# Designing a minibinder against moxZ

Our target is the protein moxZ from Paracoccus.

Target sequence: MAPADAAPDWLEVEDPRTPEAFLAGASGLPAAQLAPSLATLTAHYRESPRMIANRVLQLWREYPDVSLDRMMADLVPPADAPQQSLGPVAQQYRVLRDRGADHAEALAGARGGAGR

Starting binder: LKELLKIVRKQKKIIKKQMRFVFRIKRFILKLGEKLGISTKKYYKRVMKILNDILWALSDIKDFLDIIQEILIEKIKQ

Modelled complex:
Amino acid sequence: MAPADAAPDWLEVEDPRTPEAFLAGASGLPAAQLAPSLATLTAHYRESPRMIANRVLQLWREYPDVSLDRMMADLVPPADAPQQSLGPVAQQYRVLRDRGADHAEALAGARGGAGR
Amino acid sequence: LKELLKIVRKQKKIIKKQMRFVFRIKRFILKLGEKLGISTKKYYKRVMKILNDILWALSDIKDFLDIIQEILIEKIKQ
């Protein structure tokens, strides 16, 4: 029997795990710690909790210089921000980091981009 | 609708396989970066960025197909 292939970190629609359990398994952080952060993000973004979990994990894997829980906390938009989709915020963060911005600069630019 | 759902599920399996392949290449490149001490080099970072961009594109397609699957399942129940 061949060794199992490595799978991407992705929570499928049919997967029985909760999004917070998925994130806990991938990050090593307790699900109880991650669940409130995920709920807050879900309240502010259009995406489902499953989609949000997949996107925050994907983003953190690419930029692991901060912890997953800090990445999630910092992705929460300001209270006065318009409702938006997380996908574009994540892409703007990636663009800014690629141009040399640090985590704080990239997050500030990505969350504030809708106002521009 | 049931025929479309079957097609969507097939396409999702193809995308998942492609994501797995790109992830395996990423892991190999990460190991090379560690062994050769080249993780800070521009050419290494560019290759890693290309692989990450490919994964983001594939995951966007996968999200779209997930949404379509959910819509089709709901319509079939009606």
């Amino acid at each position: 029997m061949a060794p199992a292939d490595a799978a991407p970190d992705w929570l499928e629609v049919e997967d029985p795990r909760t999004p917070e359990a998925f994130l806990a398994g991938a990050s090593g952080l307790p699900a109880a710690q991650l669940a409130p952060s995920l709920a807050t993000l879900t309240a502010h973004y259009r995406e489902s909790p499953r989609m949000i979990a997949n996107r925050v994990l994907q983003l953190w894997r690419e930029y692991p210089d901060v912890s997953l829980d800090r990445m999630m906390a910092d992705l929460v938009p300001p209270a006065d921000a318009p409702q938006q989709s997380l996908g574009p915020v994540a892409q703007q963060y990636r663009v800014l980091r690629d141009r040399g911005a640090d985590h704080a600069e990239a997050l500030a630019g990505a969350r504030g981009g809708a106002g521009r | 609708l049931k025929e479309l759902l079957k097609i969507v599920r097939k396409q999702k399996k193809i995308i998942k396989k492609q994501m797995r392949f790109v992830f395996r290449i990423k892991r190999f490149i990460l190991k090379l970066g560690e062994k050769l001490g080249i993780s800070t080099k521009k050419y290494y970072k560019r290759v890693m960025k290309i692989l990450n961009d490919i994964l983001w594109a594939l995951s966007d397609i996968k999200d779209f197909l997930d949404i379509i699957q959910e819509i089709l399942i709901e319509k079939i129940k009606q």

Every structure and binding effect we discuss is computed, and none is measured in a laboratory.

## Step 1: arginine 24 to lysine

We begin in the binder's first helix, where changing arginine 24 to lysine leaves predicted binding about the same. Arginine grazes the target's Asp5, and lysine rests against it more fully with the same positive charge. The starting design remains our baseline, the best design so far.

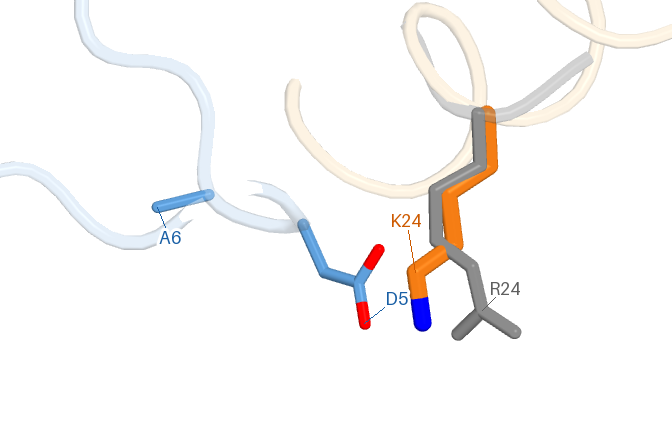
Arginine 24 (gray) to lysine (orange), with the target's Asp5 and Asp5's neighbor Ala6 in blue. Dashes in these pictures mark polar contacts in a single prediction; some don't hold up in repeat predictions, and the text doesn't count them.

## Step 2: lysine 49 to arginine

In the second helix, lysine 49 to arginine has a neutral predicted effect. Both side chains lie against the target's Asp98, near its like-charged Arg94. Arginine makes salt bridges to the target's Glu62 and Asp98 and a hydrogen bond to Tyr63, yet these bring no advantage, so we keep lysine.

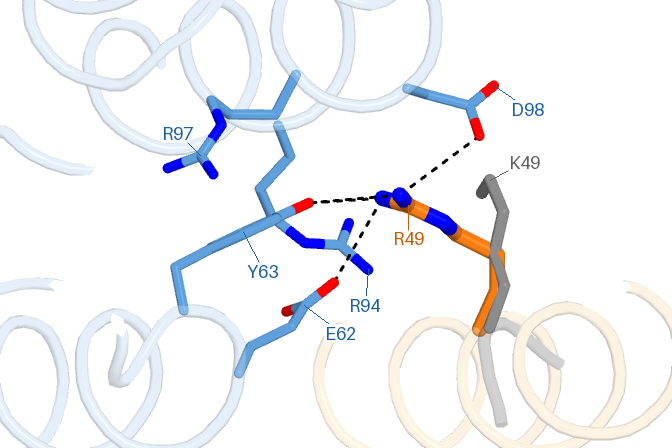
Lysine 49 to arginine, among the target's Glu62, Tyr63, Arg94 and Asp98.

## Step 3: phenylalanine 23 to tyrosine

Phenylalanine 23 to tyrosine is expected to enhance affinity. This first-helix ring moves its contact along a target loop, from Ala6 and Ala7 to Pro8, and a hydroxyl may suit a partly exposed spot. Elsewhere, binder Ile67 and Gln69 pick up the target's Met51 and Val13, respectively. This becomes the baseline.

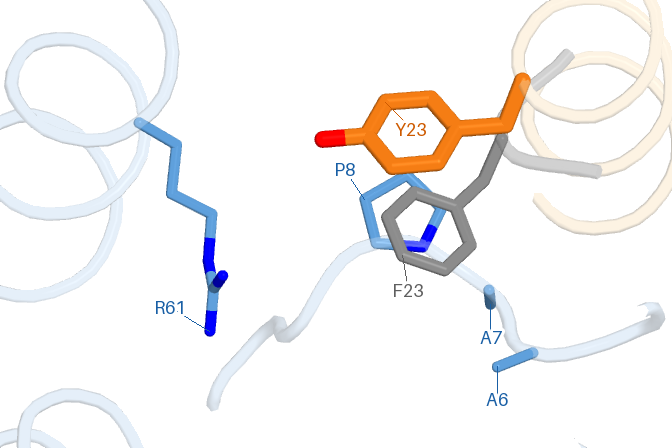
Phenylalanine 23 to tyrosine, beside the target's Ala6, Ala7 and Pro8.

## Step 4: lysine 62 to arginine

With lysine 62 to arginine, predicted affinity holds steady. Either residue reaches from the second helix to the target's Trp10, but arginine gives up the salt bridge to its Glu12 and approaches its positive Arg55. A new contact between binder Lys16 and that tryptophan may compensate. Lysine stays.

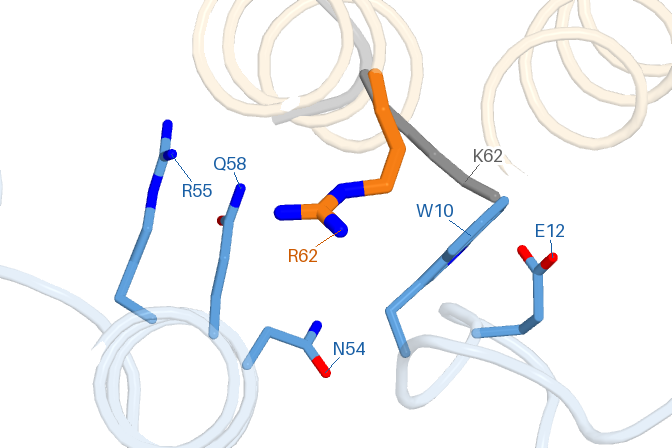
Lysine 62 to arginine, with the target's Trp10, Glu12 and Arg55.

## Step 5: aspartate 63 to tryptophan

Next door, aspartate 63 to tryptophan gives a predicted loss. Aspartate touches the target's Trp10 and Met51 and pairs with its Arg55, while tryptophan retains only Met51. A small acid probably suits this spot beside a positive charge better than a bulky neutral ring, and we keep it.

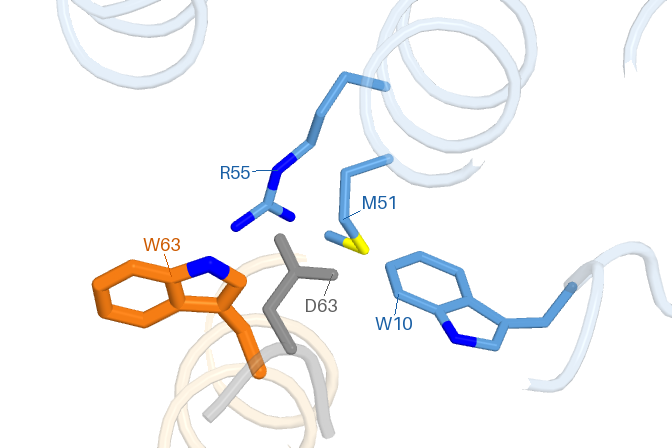
Aspartate 63 to tryptophan, near the target's Trp10, Met51 and Arg55.

## Step 6: tyrosine 23 to lysine

Tyrosine 23 to lysine yields a comparable predicted binder. The ring's contact with the target's Pro8 gives way to a salt bridge with neighboring Asp9. This loop seems to accept either kind of partner, and the baseline retains tyrosine.

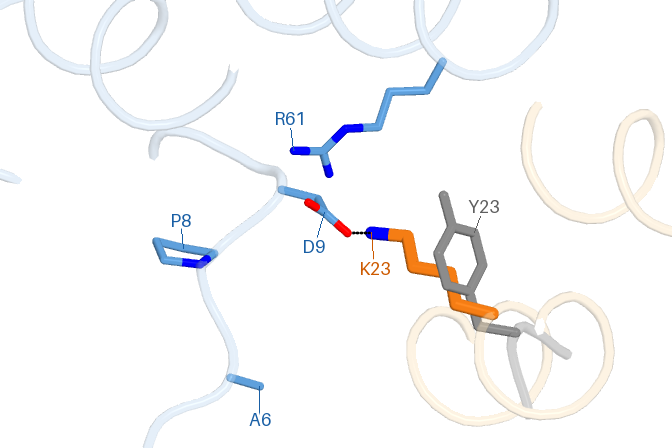
Tyrosine 23 to lysine, alongside the target's Pro8 and Asp9.

## Step 7: serine 59 to tryptophan

Serine 59 to tryptophan is predicted to weaken binding greatly. From the middle of the second helix, serine touches the target's Trp10 and hydrogen-bonds to its Gln58 and, through the backbone, its Arg55. Tryptophan loses those bonds and presses against the target's Asn54, Arg55 and Gln58.

Binder Asp63 and Asp66 also lose their hold on the target's Trp10, suggesting that the large ring disrupts a close fit. We discard it.

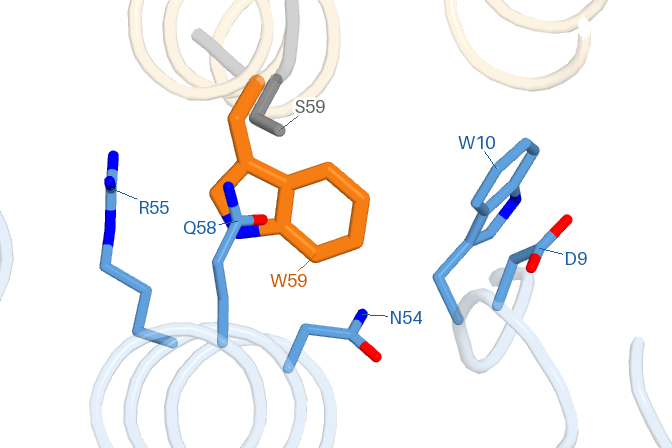
Serine 59 to tryptophan, with the target's Trp10, Asn54, Arg55 and Gln58.

## Step 8: arginine 9 to lysine and isoleucine 67 to leucine

Arginine 9 to lysine and isoleucine 67 to leucine, one in each helix, together make a poorer predicted binder. Position 9's salt bridge to the target's Glu14 fades to a glancing touch, as does position 67's contact with its Met51. Either conservative swap could be responsible, and neither is kept.

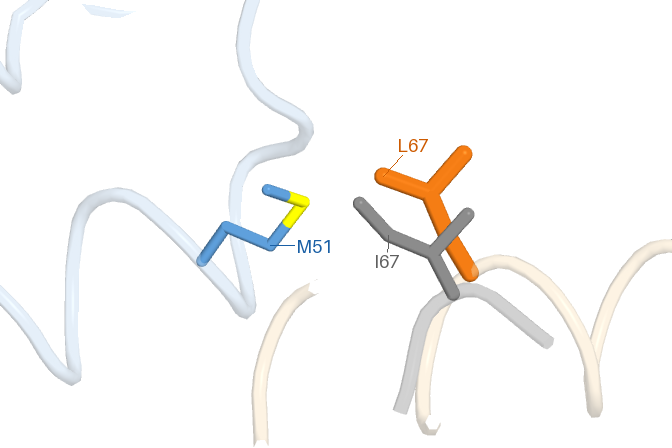
Isoleucine 67 to leucine, beside the target's Met51.

## Step 9: aspartate 60 to tyrosine

Changing aspartate 60 to tyrosine makes little predicted difference. This second-helix position loses its salt bridge to the target's Arg55, but the ring lies against that arginine and the target's Gln91, hydrogen-bonding to the latter. The trade appears even, so aspartate remains.

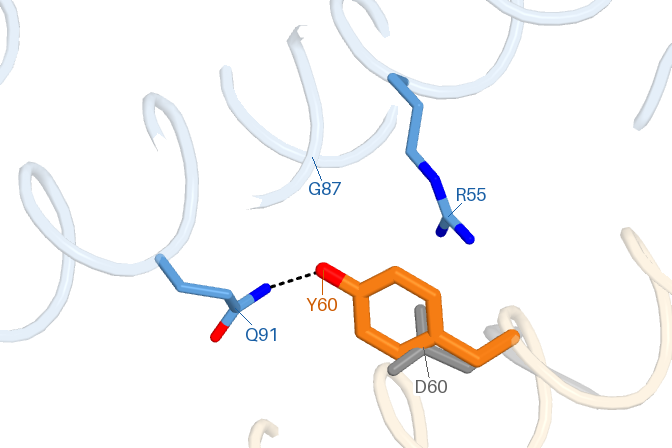
Aspartate 60 to tyrosine, near the target's Arg55, Gly87 and Gln91.

## Step 10: glutamate 70 to asparagine

For glutamate 70 to asparagine, the predicted effect is strongly negative. Glutamate, late in the second helix, touches the target's Val13 and forms a salt bridge with its Arg50. Shorter, uncharged asparagine makes no lasting contact, and the contacts around the target's Trp10 rearrange. Reach and charge may help anchor this end, so we keep glutamate.

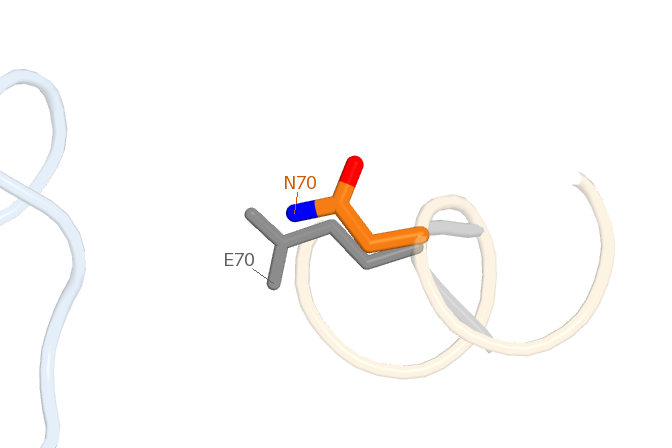
Glutamate 70 to asparagine, with the old binder overlaid on the new pose and no target residue near enough to draw.

## Step 11: lysine 49 to histidine

Lysine 49 to histidine is expected to leave affinity much as it is. Histidine still meets the target's Asp98 but lacks the salt bridge lysine makes there in the current baseline. That charge pair seems dispensable, though with nothing gained, lysine stays.

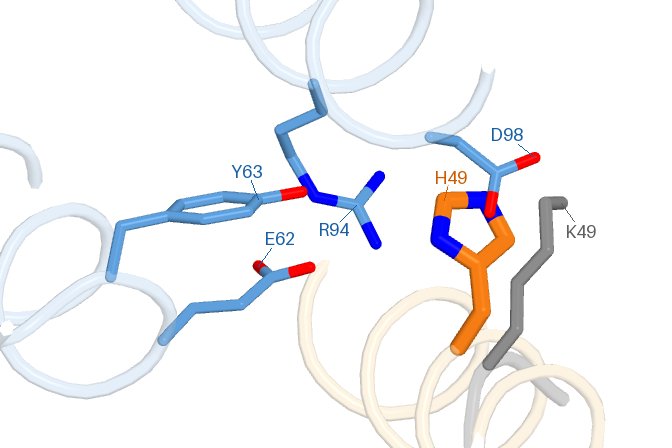
Lysine 49 to histidine, among the target's Glu62, Tyr63, Arg94 and Asp98.

## Step 12: serine 59 to glycine and isoleucine 68 to glutamine

Combining serine 59 to glycine with isoleucine 68 to glutamine brings a predicted gain. Glycine sheds serine's contacts with the target's Trp10 and Gln58 but preserves the backbone hydrogen bond to its Arg55. Position 68, on the same helix, has no stable target contact before or after.

Perhaps removing the side chain lets the helix settle more comfortably, although this step cannot separate the mutations. Both enter the baseline.

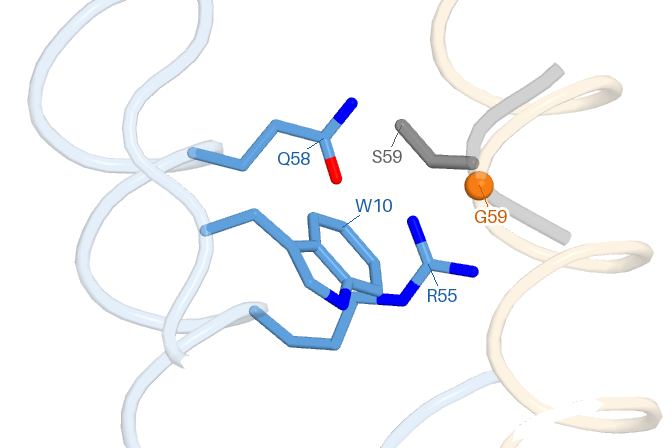
Serine 59 to glycine, facing the target's Trp10, Arg55 and Gln58.

## Step 13: tyrosine 23 to glutamine

Predicted binding hardly moves when we change tyrosine 23 to glutamine. Tyrosine rests on the target's Pro8, whereas glutamine only brushes Pro8 and Asp9. Since lysine also matches tyrosine, and phenylalanine falls short, a polar group may matter more here than a ring. We continue with tyrosine.

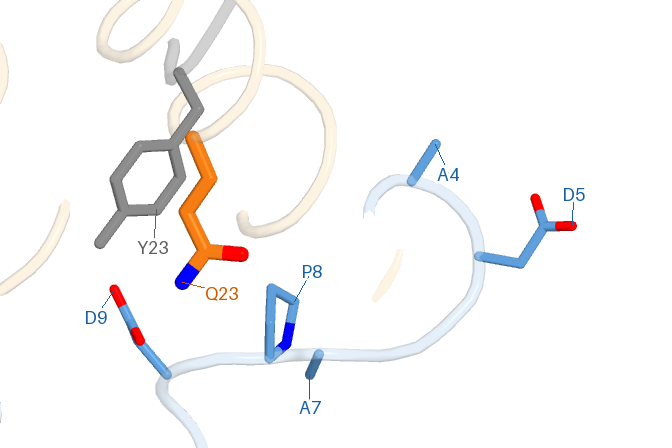
Tyrosine 23 to glutamine, along the target's Ala7, Pro8 and Asp9.

## Step 14: glycine 59 to arginine

Glycine 59 to arginine produces a large predicted loss. In place of the backbone bond to the target's Arg55, arginine touches its Trp10 and hydrogen-bonds to its Gln58 and Asn54 backbone. But the binder shifts, and its Arg9 and Lys12 lose their salt bridges. As with tryptophan, bulk is the likely problem, and glycine stays.

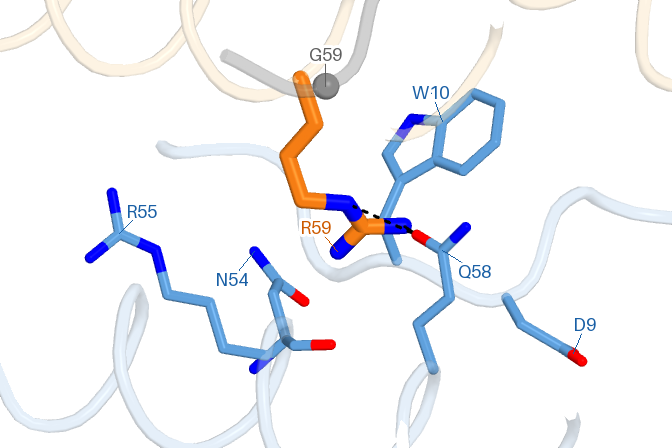
Glycine 59 to arginine, with the target's Trp10, Asn54, Arg55 and Gln58.

## Step 15: glutamine 69 to glutamate

Glutamine 69 to glutamate is predicted to strengthen binding. Glutamine reaches from the second helix to the target's Val13, while glutamate has no steady partner on the target. Binder Arg9 and Lys12 also lose salt bridges, and binder Asp66 a hydrogen bond. The contacts do not explain this result, but we have a new baseline.

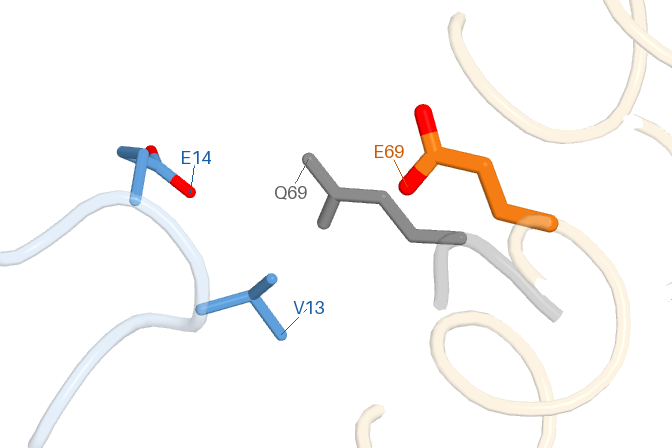
Glutamine 69 to glutamate, near the target's Val13 and Glu14.

## Step 16: glycine 59 to serine

Returning glycine 59 to serine is expected to reduce affinity. Serine keeps the backbone bond to the target's Arg55 and regains its Trp10 and Gln58, so even a small, hydrogen-bonding side chain seems to cost more than it offers. Because binder Gln68 stays in place, this step isolates a benefit of glycine, which we retain.

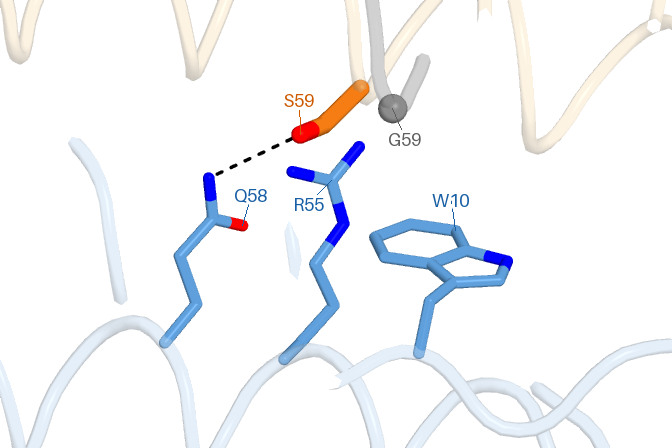
Glycine 59 to serine, facing the target's Trp10, Arg55 and Gln58.

## Step 17: glutamine 18 to alanine and aspartate 60 to asparagine

Glutamine 18 to alanine with aspartate 60 to asparagine is predicted to be neutral. Position 18, in the first helix, makes no lasting target contact either way. At position 60, a hydrogen bond replaces the salt bridge to the target's Arg55, again suggesting that this charge is optional. The baseline stands.

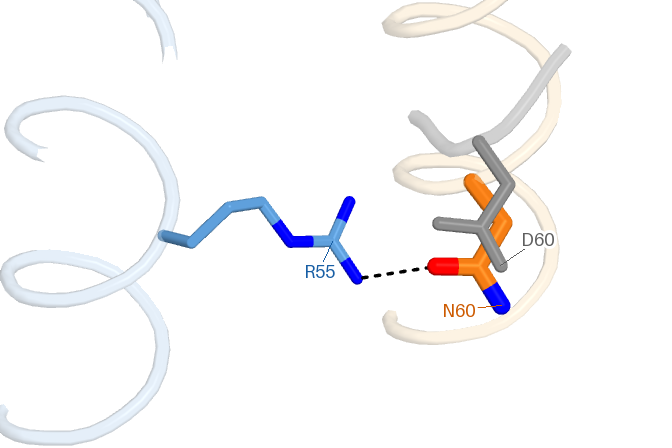
Aspartate 60 to asparagine, beside the target's Arg55.

## Step 18: aspartate 53 to asparagine and aspartate 60 to asparagine

Pairing aspartate 53 to asparagine with aspartate 60 to asparagine leaves expected affinity essentially unchanged. Their respective salt bridges from the second helix to the target's Arg94 and Arg55 become hydrogen bonds, while binder Trp56 switches its hydrogen bond from the target's Glu62 to Gln91. Neutral amides appear to be adequate partners for these arginines, but we adopt neither.

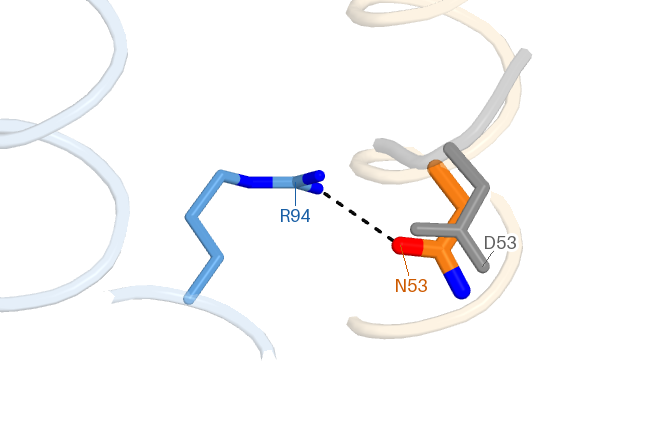
Aspartate 53 to asparagine, beside the target's Arg94.

## Step 19: leucine 55 to phenylalanine and aspartate 63 to tyrosine

For leucine 55 to phenylalanine plus aspartate 63 to tyrosine, both in the second helix, the predicted effect is negative. Leucine skims the target's Arg55 and Gln58, while phenylalanine leans on its Pro8 and Gln58. Tyrosine gains a hydrogen bond to the target's Glu47 but gives up its Trp10 and the salt bridge to its Arg55.

The binder shifts, losing contacts with the target's Glu62 and Asp98. This echoes tryptophan at position 63, although either mutation could contribute. We keep neither.

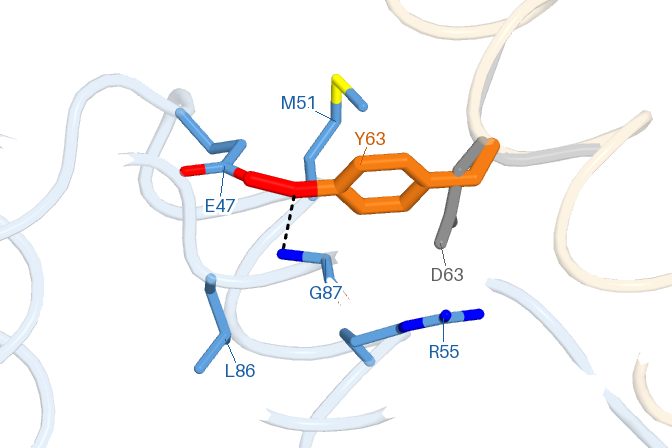
Aspartate 63 to tyrosine, with the old binder overlaid on the new pose near the target's Glu47, Met51, Arg55 and Gly87.

## What moxZ wants from a binder

Our best design comes from step 15 and is a far better predicted binder than the start, with a confidently modelled interface. It carries Tyr23, Gly59, Gln68 and Glu69.

Final binder: LKELLKIVRKQKKIIKKQMRFVYRIKRFILKLGEKLGISTKKYYKRVMKILNDILWALGDIKDFLDIQEEILIEKIKQ

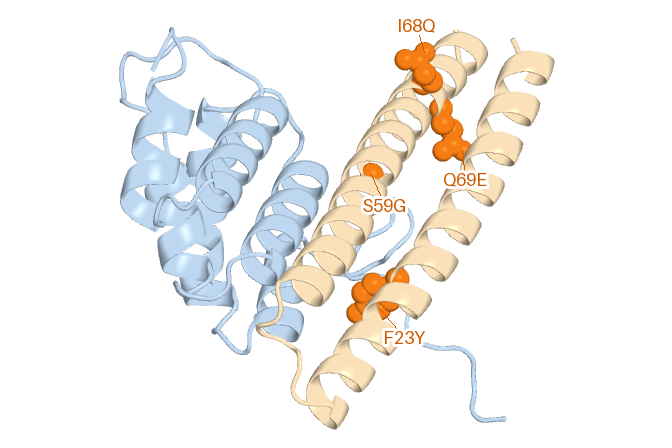
The final complex, with the target pale blue, the binder pale orange and side chains that differ from the start as orange spheres.

In the model, the binder's second helix carries most of the interface. Its Trp56, which we never vary, nestles among the target's helical Arg55, Gln58, Leu59, Ala90, Gln91 and Arg94. Binder Asp53 pairs with the target's Arg94, binder Asp60 and Asp63 with its Arg55, and binder Asp66 with its Arg50. The binder's Met19, Arg20, Tyr23 and Lys62 cover the target's loop from Ala6 to Glu12.

On the binder, the predictions favor glycine at 59, aspartate at 63, glutamate at 69 and a side chain with a polar group at 23. They also strongly favor glutamate over asparagine at 70, although its salt bridge is not a steady feature of the final model. Positions 24, 49, 53, 60 and 62 tolerate the alternatives we try.

The predictions argue against aromatic rings at 63, against changing Arg9 and Ile67 together to lysine and leucine, and especially against bulk at 59, where the residue with no side chain does best.